The target is ferredoxin from Streptomyces.

Target sequence: MSGRPDADRDTSAAAPESGAGTQTWRVRVDATACMGTGICAGVAPGRFRVRDGVSHPTDEFVPPTQQVVDAAESCPLEAISVTHRDTGARIAPEE

Starting minibinder: SEFIRGLRLIRKIMTRHYREFLRRGASFRAFKEVARETLEELARAFGIEEYAEDMLRYFIRNADPGRPEASFMQMLKEIMDFIVARLLAQ

Predicted complex (target, then binder):
């Protein structure tokens, strides 16, 4: 019996509130840490594409988007980073 | 979701061990030591202890001692594929 299908929408999603007005995030991928697994493209459809074994963000600057946070939090070796465009403050991954 | 939480746990464990492998000099000796530690922790976290020793032997046998970092990355990718397949089969 497989595990429980889970409607657990534990909303630990960390969509930080910014008082700086424009909320734009910068998405970057560290090619030296990227394993090219395609998981980011599956978790955040339309936000990443895998090319030549490396994941690339479709757009470097995005509005706050939970799928992008989830991709960064799910990427082994933490190849994906998400920061506030204006401040450089880290959005994801945490830790 | 359960799947996303599983992926986050894989990230935390693999990233810590990859950094430890690098810290130990990214040598083939470090590969063998850290691969064991990585598999032991992932196996406990995902309930695959029965496969851990066989997987370790496979990865050591199939590693390129002249390219330990590339071998470690390939190992991590294969372990991740195995665990993800099990998460999706739940």
């Amino acid at each position: 019996m497989s595990g429980r299908p889970d409607a657990d929408r534990d909303t630990s999603a960390a969509a930080p509130e910014s008082g700086a007005g424009t909320q734009t995030w910068r998405v970057r991928v560290d090619a030296t840490a990227c394993m090219g697994t395609g998981i980011c493209a599956g978790v955040a459809p339309g936000r990443f594409r895998v090319r030549d074994g490396v994941s690339h963000p479709t757009d470097e600057f995005v509005p706050p988007t939970q799928q992008v946070v989830d991709a960064a939090e799910s990427c082994p070796l933490e190849a994906i980073s998400v920061t506030h465009r204006d401040t450089g403050a880290r959005i994801a991954p945490e830790e | 979701s359960e799947f996303i939480r599983g992926l986050r746990l894989i990230r935390k464990i693999m990233t810590r061990h990859y950094r430890e492998f690098l810290r130990r000099g990214a040598s083939f000796r470090a590969f063998k030591e850290v691969a064991r530690e990585t598999l032991e922790e992932l196996a406990r976290a995902f309930g695959i202890e029965e496969y851990a020793e066989d997987m370790l032997r496979y990865f050591i046998r199939n590693a390129d001692p002249g390219r330990p970092e590339a071998s470690f990355m390939q190992m991590l990718k294969e372990i991740m594929d195995f665990i993800v397949a099990r998460l999706l089969a739940q």

All structures and outcomes here are computed predictions, with no experiment behind them.

The first round changes the binder's leucine 76 to proline, in helix 4, and the variant scores below the starting design, our initial baseline. Leu76 only grazes the target's Met35 and Leu77, yet with proline the model cannot settle on a bound pose. Proline has no backbone amide hydrogen and bends helices, so the damage probably owes more to a distorted helix than to those light contacts.

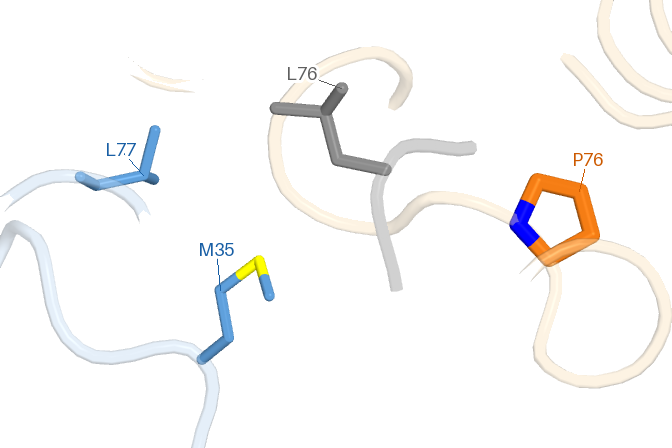
Leucine 76 to proline, laid onto the baseline pose near target Met35 and Leu77, with the old side chain gray, the new one orange and target residues blue. The close-ups each come from a single predicted structure, whose polar contacts are dashed; the text counts only contacts that most of the models share.

Round two takes arginine 8 to lysine in the binder's helix 1, and predicted affinity is about the same. Arg8 makes a salt bridge to the target's Asp70 and lies against its Glu73. Lysine, also long and positive, keeps both interactions. Elsewhere, binder Met73 loses contact with target Met35 at no evident cost. The baseline keeps its arginine.

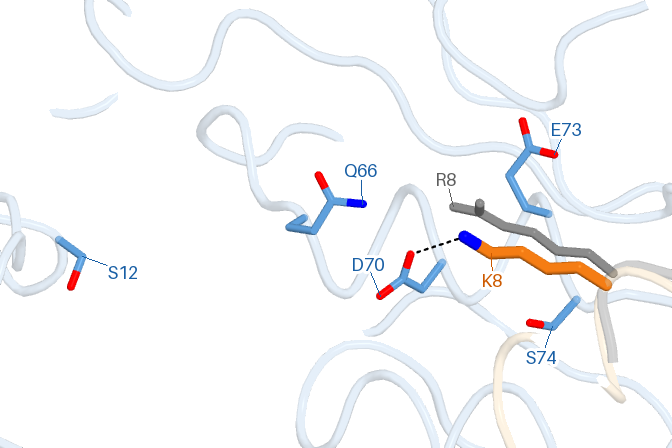
Arginine 8 to lysine, with target Asp70, Glu73 and Ser74.

Next comes leucine 7 to glutamate, on the same helix, which underperforms in silico. Leu7 rests against the target's Ile39 and Ser74, whereas the glutamate variant has no reliable placement. A carboxylate is costly to strip of water beside an isoleucine, and the acidic surface nearby may repel it too.

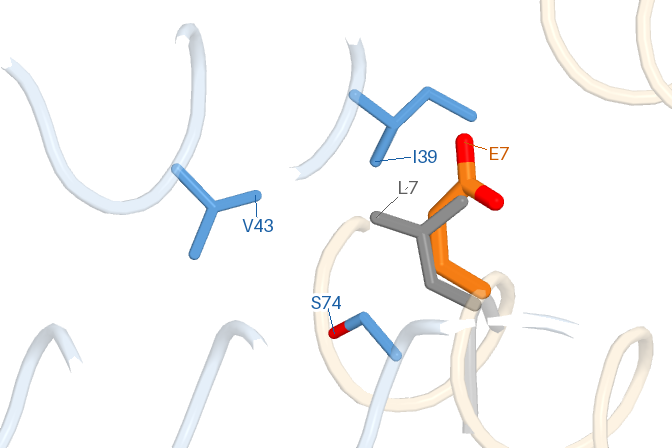
Leucine 7 to glutamate, overlaid on the baseline pose beside target Ile39, Val43 and Ser74.

Round four, arginine 8 to proline, leaves the binder less likely to bind, by the model. No convincing complex emerges. Proline cannot replace the salt bridge to target Asp70, and it probably disturbs helix 1 as well. Lysine preserves both charge and helical backbone, so the two edits at this position don't tell us which matters more.

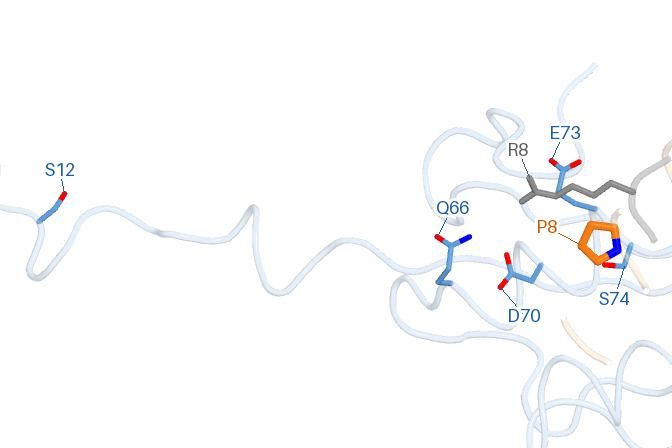
Arginine 8 to proline, shown with target Asp70, Glu73 and Ser74.

With leucine 7 to lysine in round five, predicted affinity is lower than the baseline's. The leucine's packing against target Ile39 and Ser74 gives way to an uncertain pose. A positive charge might seem suited to such an acidic protein, but both signs have now fared poorly here, suggesting that this spot needs a nonpolar side chain.

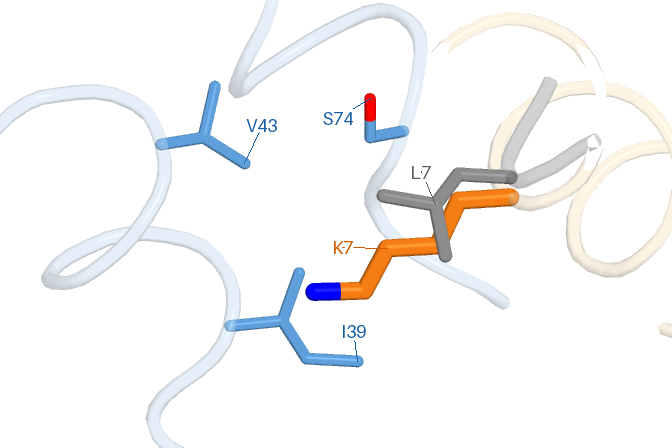
Leucine 7 to lysine, superposed on the baseline pose with target Ile39, Val43 and Ser74.

Round six changes arginine 19 to lysine, farther along helix 1, and scores about level with the baseline. Arg19 pairs with the target's Glu78, while the shorter lysine finds no lasting partner. That salt bridge therefore looks dispensable, as ion pairs exposed to water often are. The edit is not carried forward.

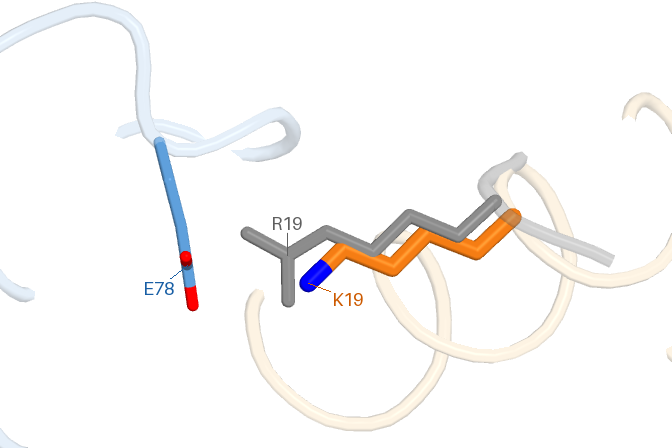
Arginine 19 to lysine, next to target Glu78.

In round seven, leucine 7 to histidine scores below the baseline. The model no longer docks the binder with any certainty. Histidine can be neutral, so charge is probably only part of the story: a flat, polar ring seems a poor substitute for leucine's branched hydrocarbon against target Ile39 and Ser74.

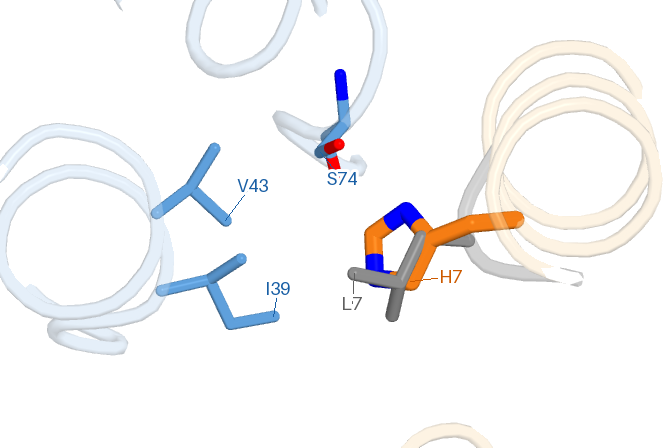
Leucine 7 to histidine, with target Ile39, Val43 and Ser74.

Round eight takes tyrosine 18 to alanine in helix 1, and the design underperforms in silico. Tyr18 leans on Leu77 in a target loop, covering a hydrophobic side chain that a lone methyl group could hardly shield. The bound pose becomes doubtful, which suggests that the ring is a real support even with only that partner.

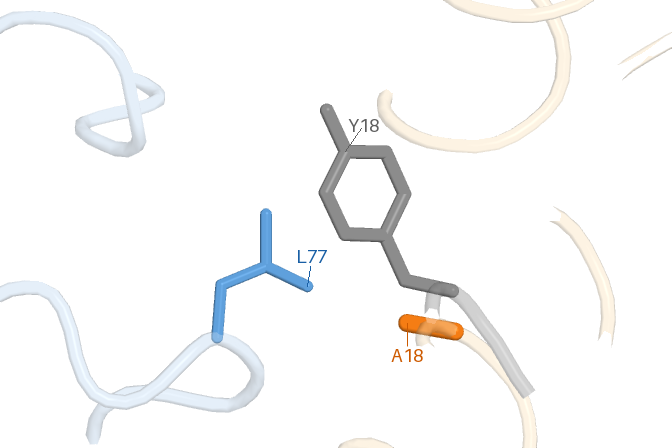
Tyrosine 18 to alanine, beside target Leu77.

Arginine 11 to glutamate, in round nine, makes binding less likely, by the model. From helix 1, Arg11 forms salt bridges with the target's Glu73 and Glu78, hydrogen bonds to the Glu73 backbone and lies along Cys75 and Pro76. Glutamate would put a negative charge between those acids and remove the hydrogen bond donor, which plausibly explains why no dependable pose remains.

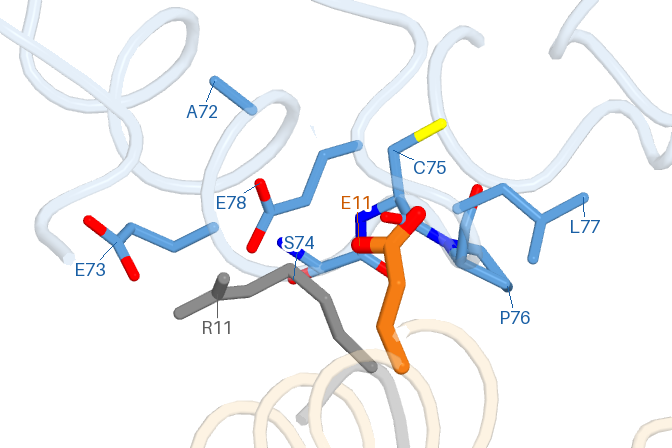
Arginine 11 to glutamate, set on the baseline pose among target Glu73, Cys75, Pro76 and Glu78.

Round ten changes arginine 5 to glutamate, also in helix 1. It outperforms the starting design in silico and becomes the baseline. Neither side chain touches the target consistently, but binder Arg11 gains a hydrogen bond to the backbone of target Glu94. The effect seems indirect. A glutamate near a helix's amino terminus suits the helix dipole, and this one might pair with the binder's own Arg8, though the contacts don't establish either explanation.

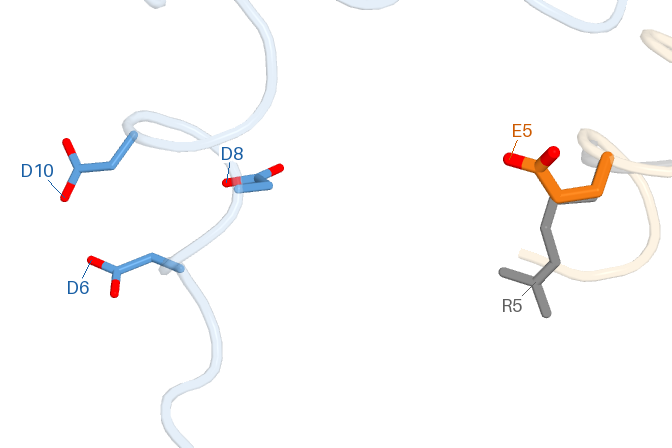
Arginine 5 to glutamate, with target Asp6, Asp8 and Asp10.

In round eleven, lysine 32 to leucine in the binder's helix 2 leaves predicted affinity essentially unchanged. This position is away from the target with either residue, so the added hydrophobic surface has nothing there to cover. The baseline retains lysine.

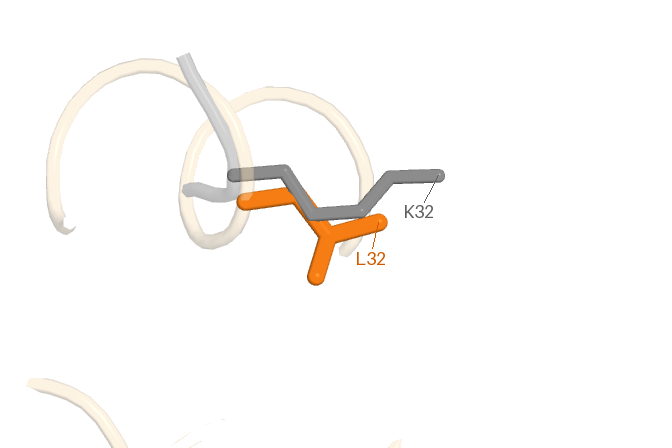
Lysine 32 to leucine, with no target residue near enough to draw.

Round twelve, arginine 11 to leucine, scores far below the baseline. By now Arg11 also reaches the target's Pro93 and Glu94, in addition to its contacts from Glu73 to Glu78. Leucine offers hydrocarbon for packing but no side-chain hydrogen bonds or salt bridges, and the model cannot place the variant securely. Packing alone is apparently not enough here.

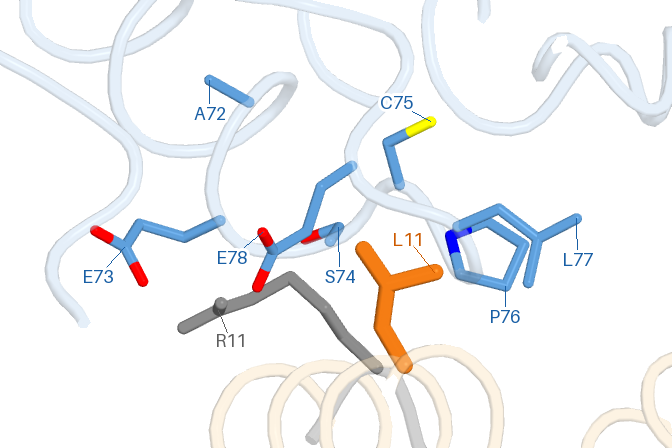
Arginine 11 to leucine, overlaid on the baseline pose with target Glu73, Cys75, Pro76 and Glu78.

For arginine 11 to histidine, in round thirteen, predicted affinity is much lower. Again no well-defined complex takes the place of the arginine's network. Histidine can donate a hydrogen bond, but it is short and mostly uncharged. Together, the three substitutions suggest that spanning target Glu73 and Glu78 takes arginine's combination of reach, charge and multiple donors.

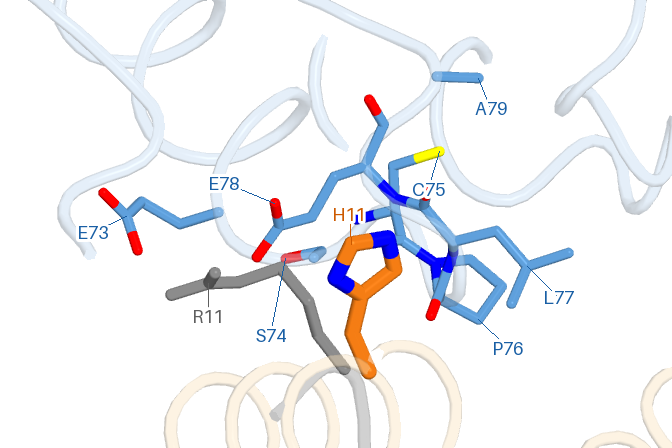
Arginine 11 to histidine, laid onto the baseline pose near target Glu73, Pro76 and Glu78.

Round fourteen takes arginine 19 to glutamine, and the design is about as likely to bind as the baseline, by the model. The salt bridge to target Glu78 disappears, and binder Thr15 shifts its hydrogen bond from the backbone of target Pro76 to that of Leu77. Even the positive charge at position 19 seems optional. The baseline stays as it is.

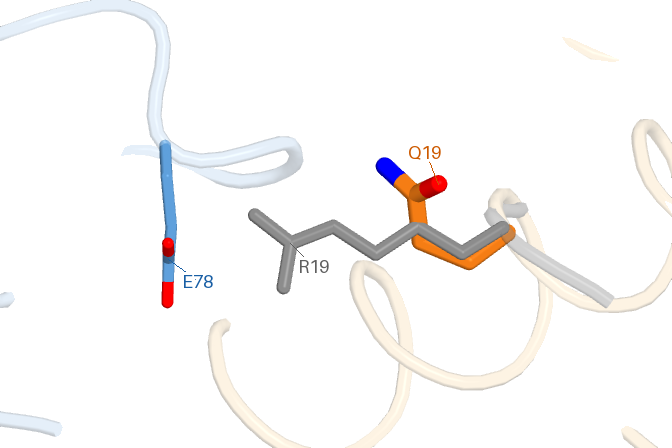
Arginine 19 to glutamine, alongside target Glu78.

Round fifteen changes methionine 73 to arginine in the binder's helix 4. It scores far above the baseline and is carried forward with Glu5. Met73 nestles against the target's Met35 and Leu77, whereas arginine only brushes those residues and Thr32. Farther along the helix, binder Val84 now meets target Ile39. These modest changes don't fully explain so large a gain. The helix may seat a little differently, and a positive charge may attract this acidic target at a distance.

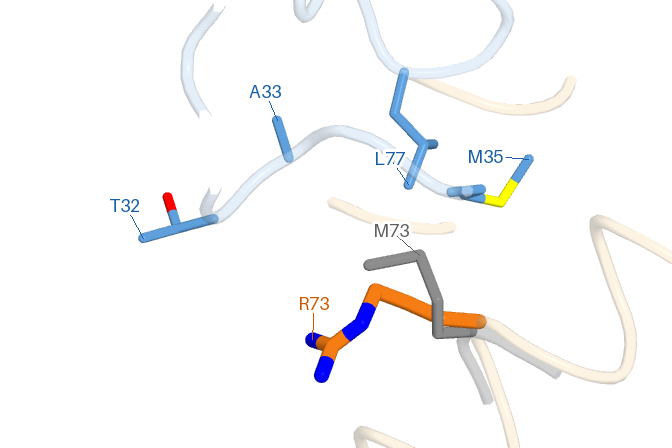
Methionine 73 to arginine, with target Thr32, Ala33, Met35 and Leu77.

In round sixteen, arginine 73 to leucine underperforms the new baseline in silico by a wide margin. Leucine makes similarly glancing contact with target Met35 and Leu77, but binder Val84 comes away from target Ile39. That contact thus appears and disappears with the arginine, which stays. Since methionine and leucine both do much worse, the position seems to prefer a long, charged side chain despite its hydrophobic neighbours.

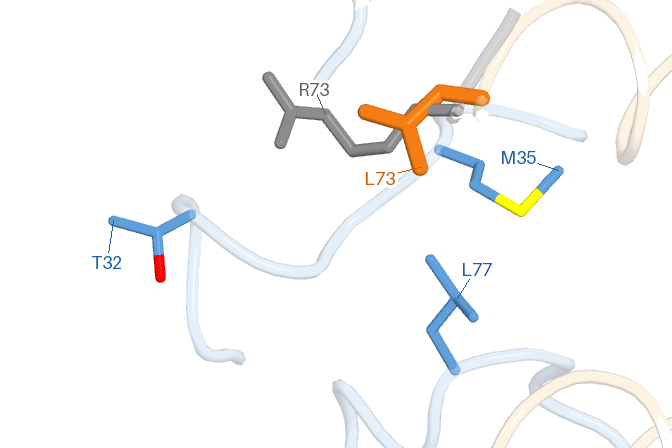
Arginine 73 to leucine, near target Thr32, Met35 and Leu77.

Alanine 35 to serine, in round seventeen, scores on a par with the baseline and is not kept. Neither residue engages the target from this site in the binder's helix 2, and the fold appears to tolerate the extra hydroxyl.

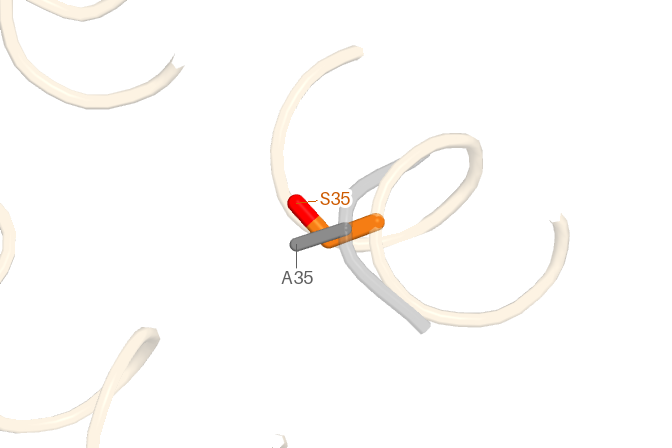
Alanine 35 to serine, with no target residue in drawing range.

Round eighteen changes methionine 55 to leucine in helix 3, and predicted affinity holds roughly steady. One helix-friendly hydrophobic residue replaces another of similar size, and neither has a persistent contact with the target. Methionine remains.

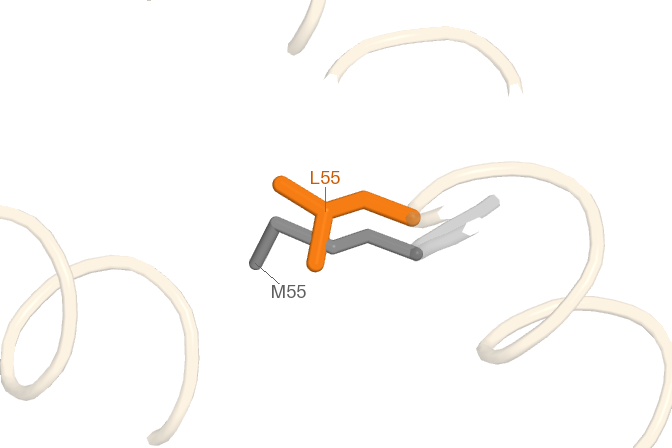
Methionine 55 to leucine, too far from the target for any of its residues to be drawn.

Round nineteen, leucine 87 to methionine near the end of helix 4, performs much like the baseline in silico and is not adopted. The site is about a turn beyond binder Val84, and neither side chain keeps hold of the target, so it appears to lie past the edge of the interface.

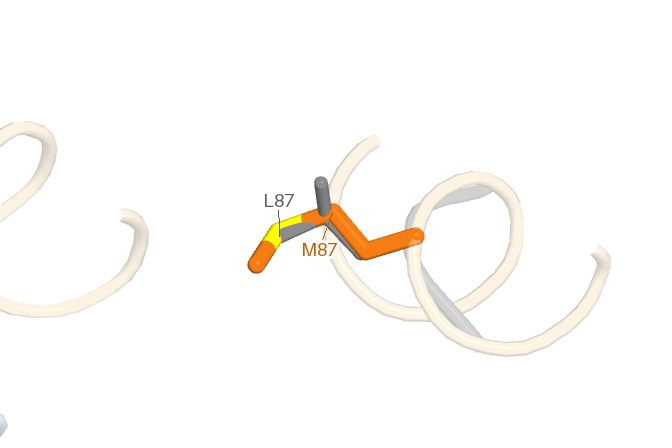
Leucine 87 to methionine, with no target residue close enough to show.

The best design is the one from round fifteen, which combines arginine 5 to glutamate with methionine 73 to arginine. It scores far above the start, and the model is confident of its interface.

Final sequence: SEFIEGLRLIRKIMTRHYREFLRRGASFRAFKEVARETLEELARAFGIEEYAEDMLRYFIRNADPGRPEASFRQMLKEIMDFIVARLLAQ

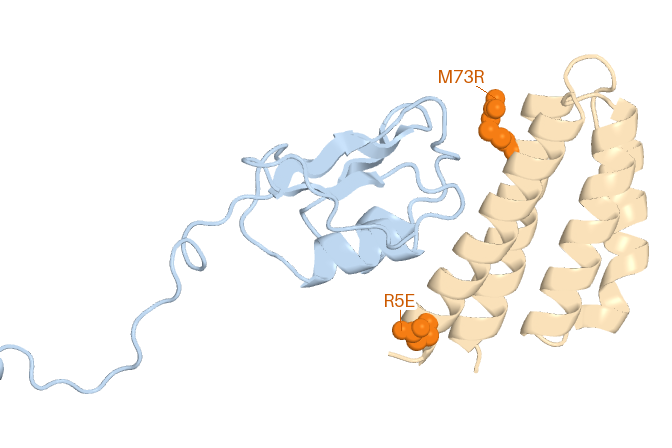
The whole final complex, with the target pale blue, the binder pale orange and the changed side chains, Glu5 and Arg73, as orange spheres.

The predictions favor a binder that presents helices 1 and 4 to this ferredoxin, with positive charge placed precisely among nonpolar contacts. The anchor is the binder's Arg11, which bridges target Glu73 and Glu78 and hydrogen bonds to the backbones of Glu73 and Glu94. Binder position 8 accepts arginine or lysine, and its arginine ends up paired with target Glu73 and Glu94, while the salt bridge from position 19 can be spared.

Around that anchor, the model prefers an aliphatic residue at binder position 7, against target Ser74, and a large side chain such as tyrosine at 18, over target Leu77. The final complex also sets binder Ile4 on target Val43, binder Met14, Thr15 and Met80 at target Pro76, and binder Met80 and Val84 on target Ile39, although no edit tests those positions. Glutamate at binder position 5 and arginine at 73 are favored despite making little or no direct contact, so the margins of the interface deserve attention.

The changes to avoid, on these predictions, are proline within either contacting helix, charged or polar residues at binder position 7, loss of bulk at 18, a hydrophobic residue at 73 and, above all, replacing Arg11.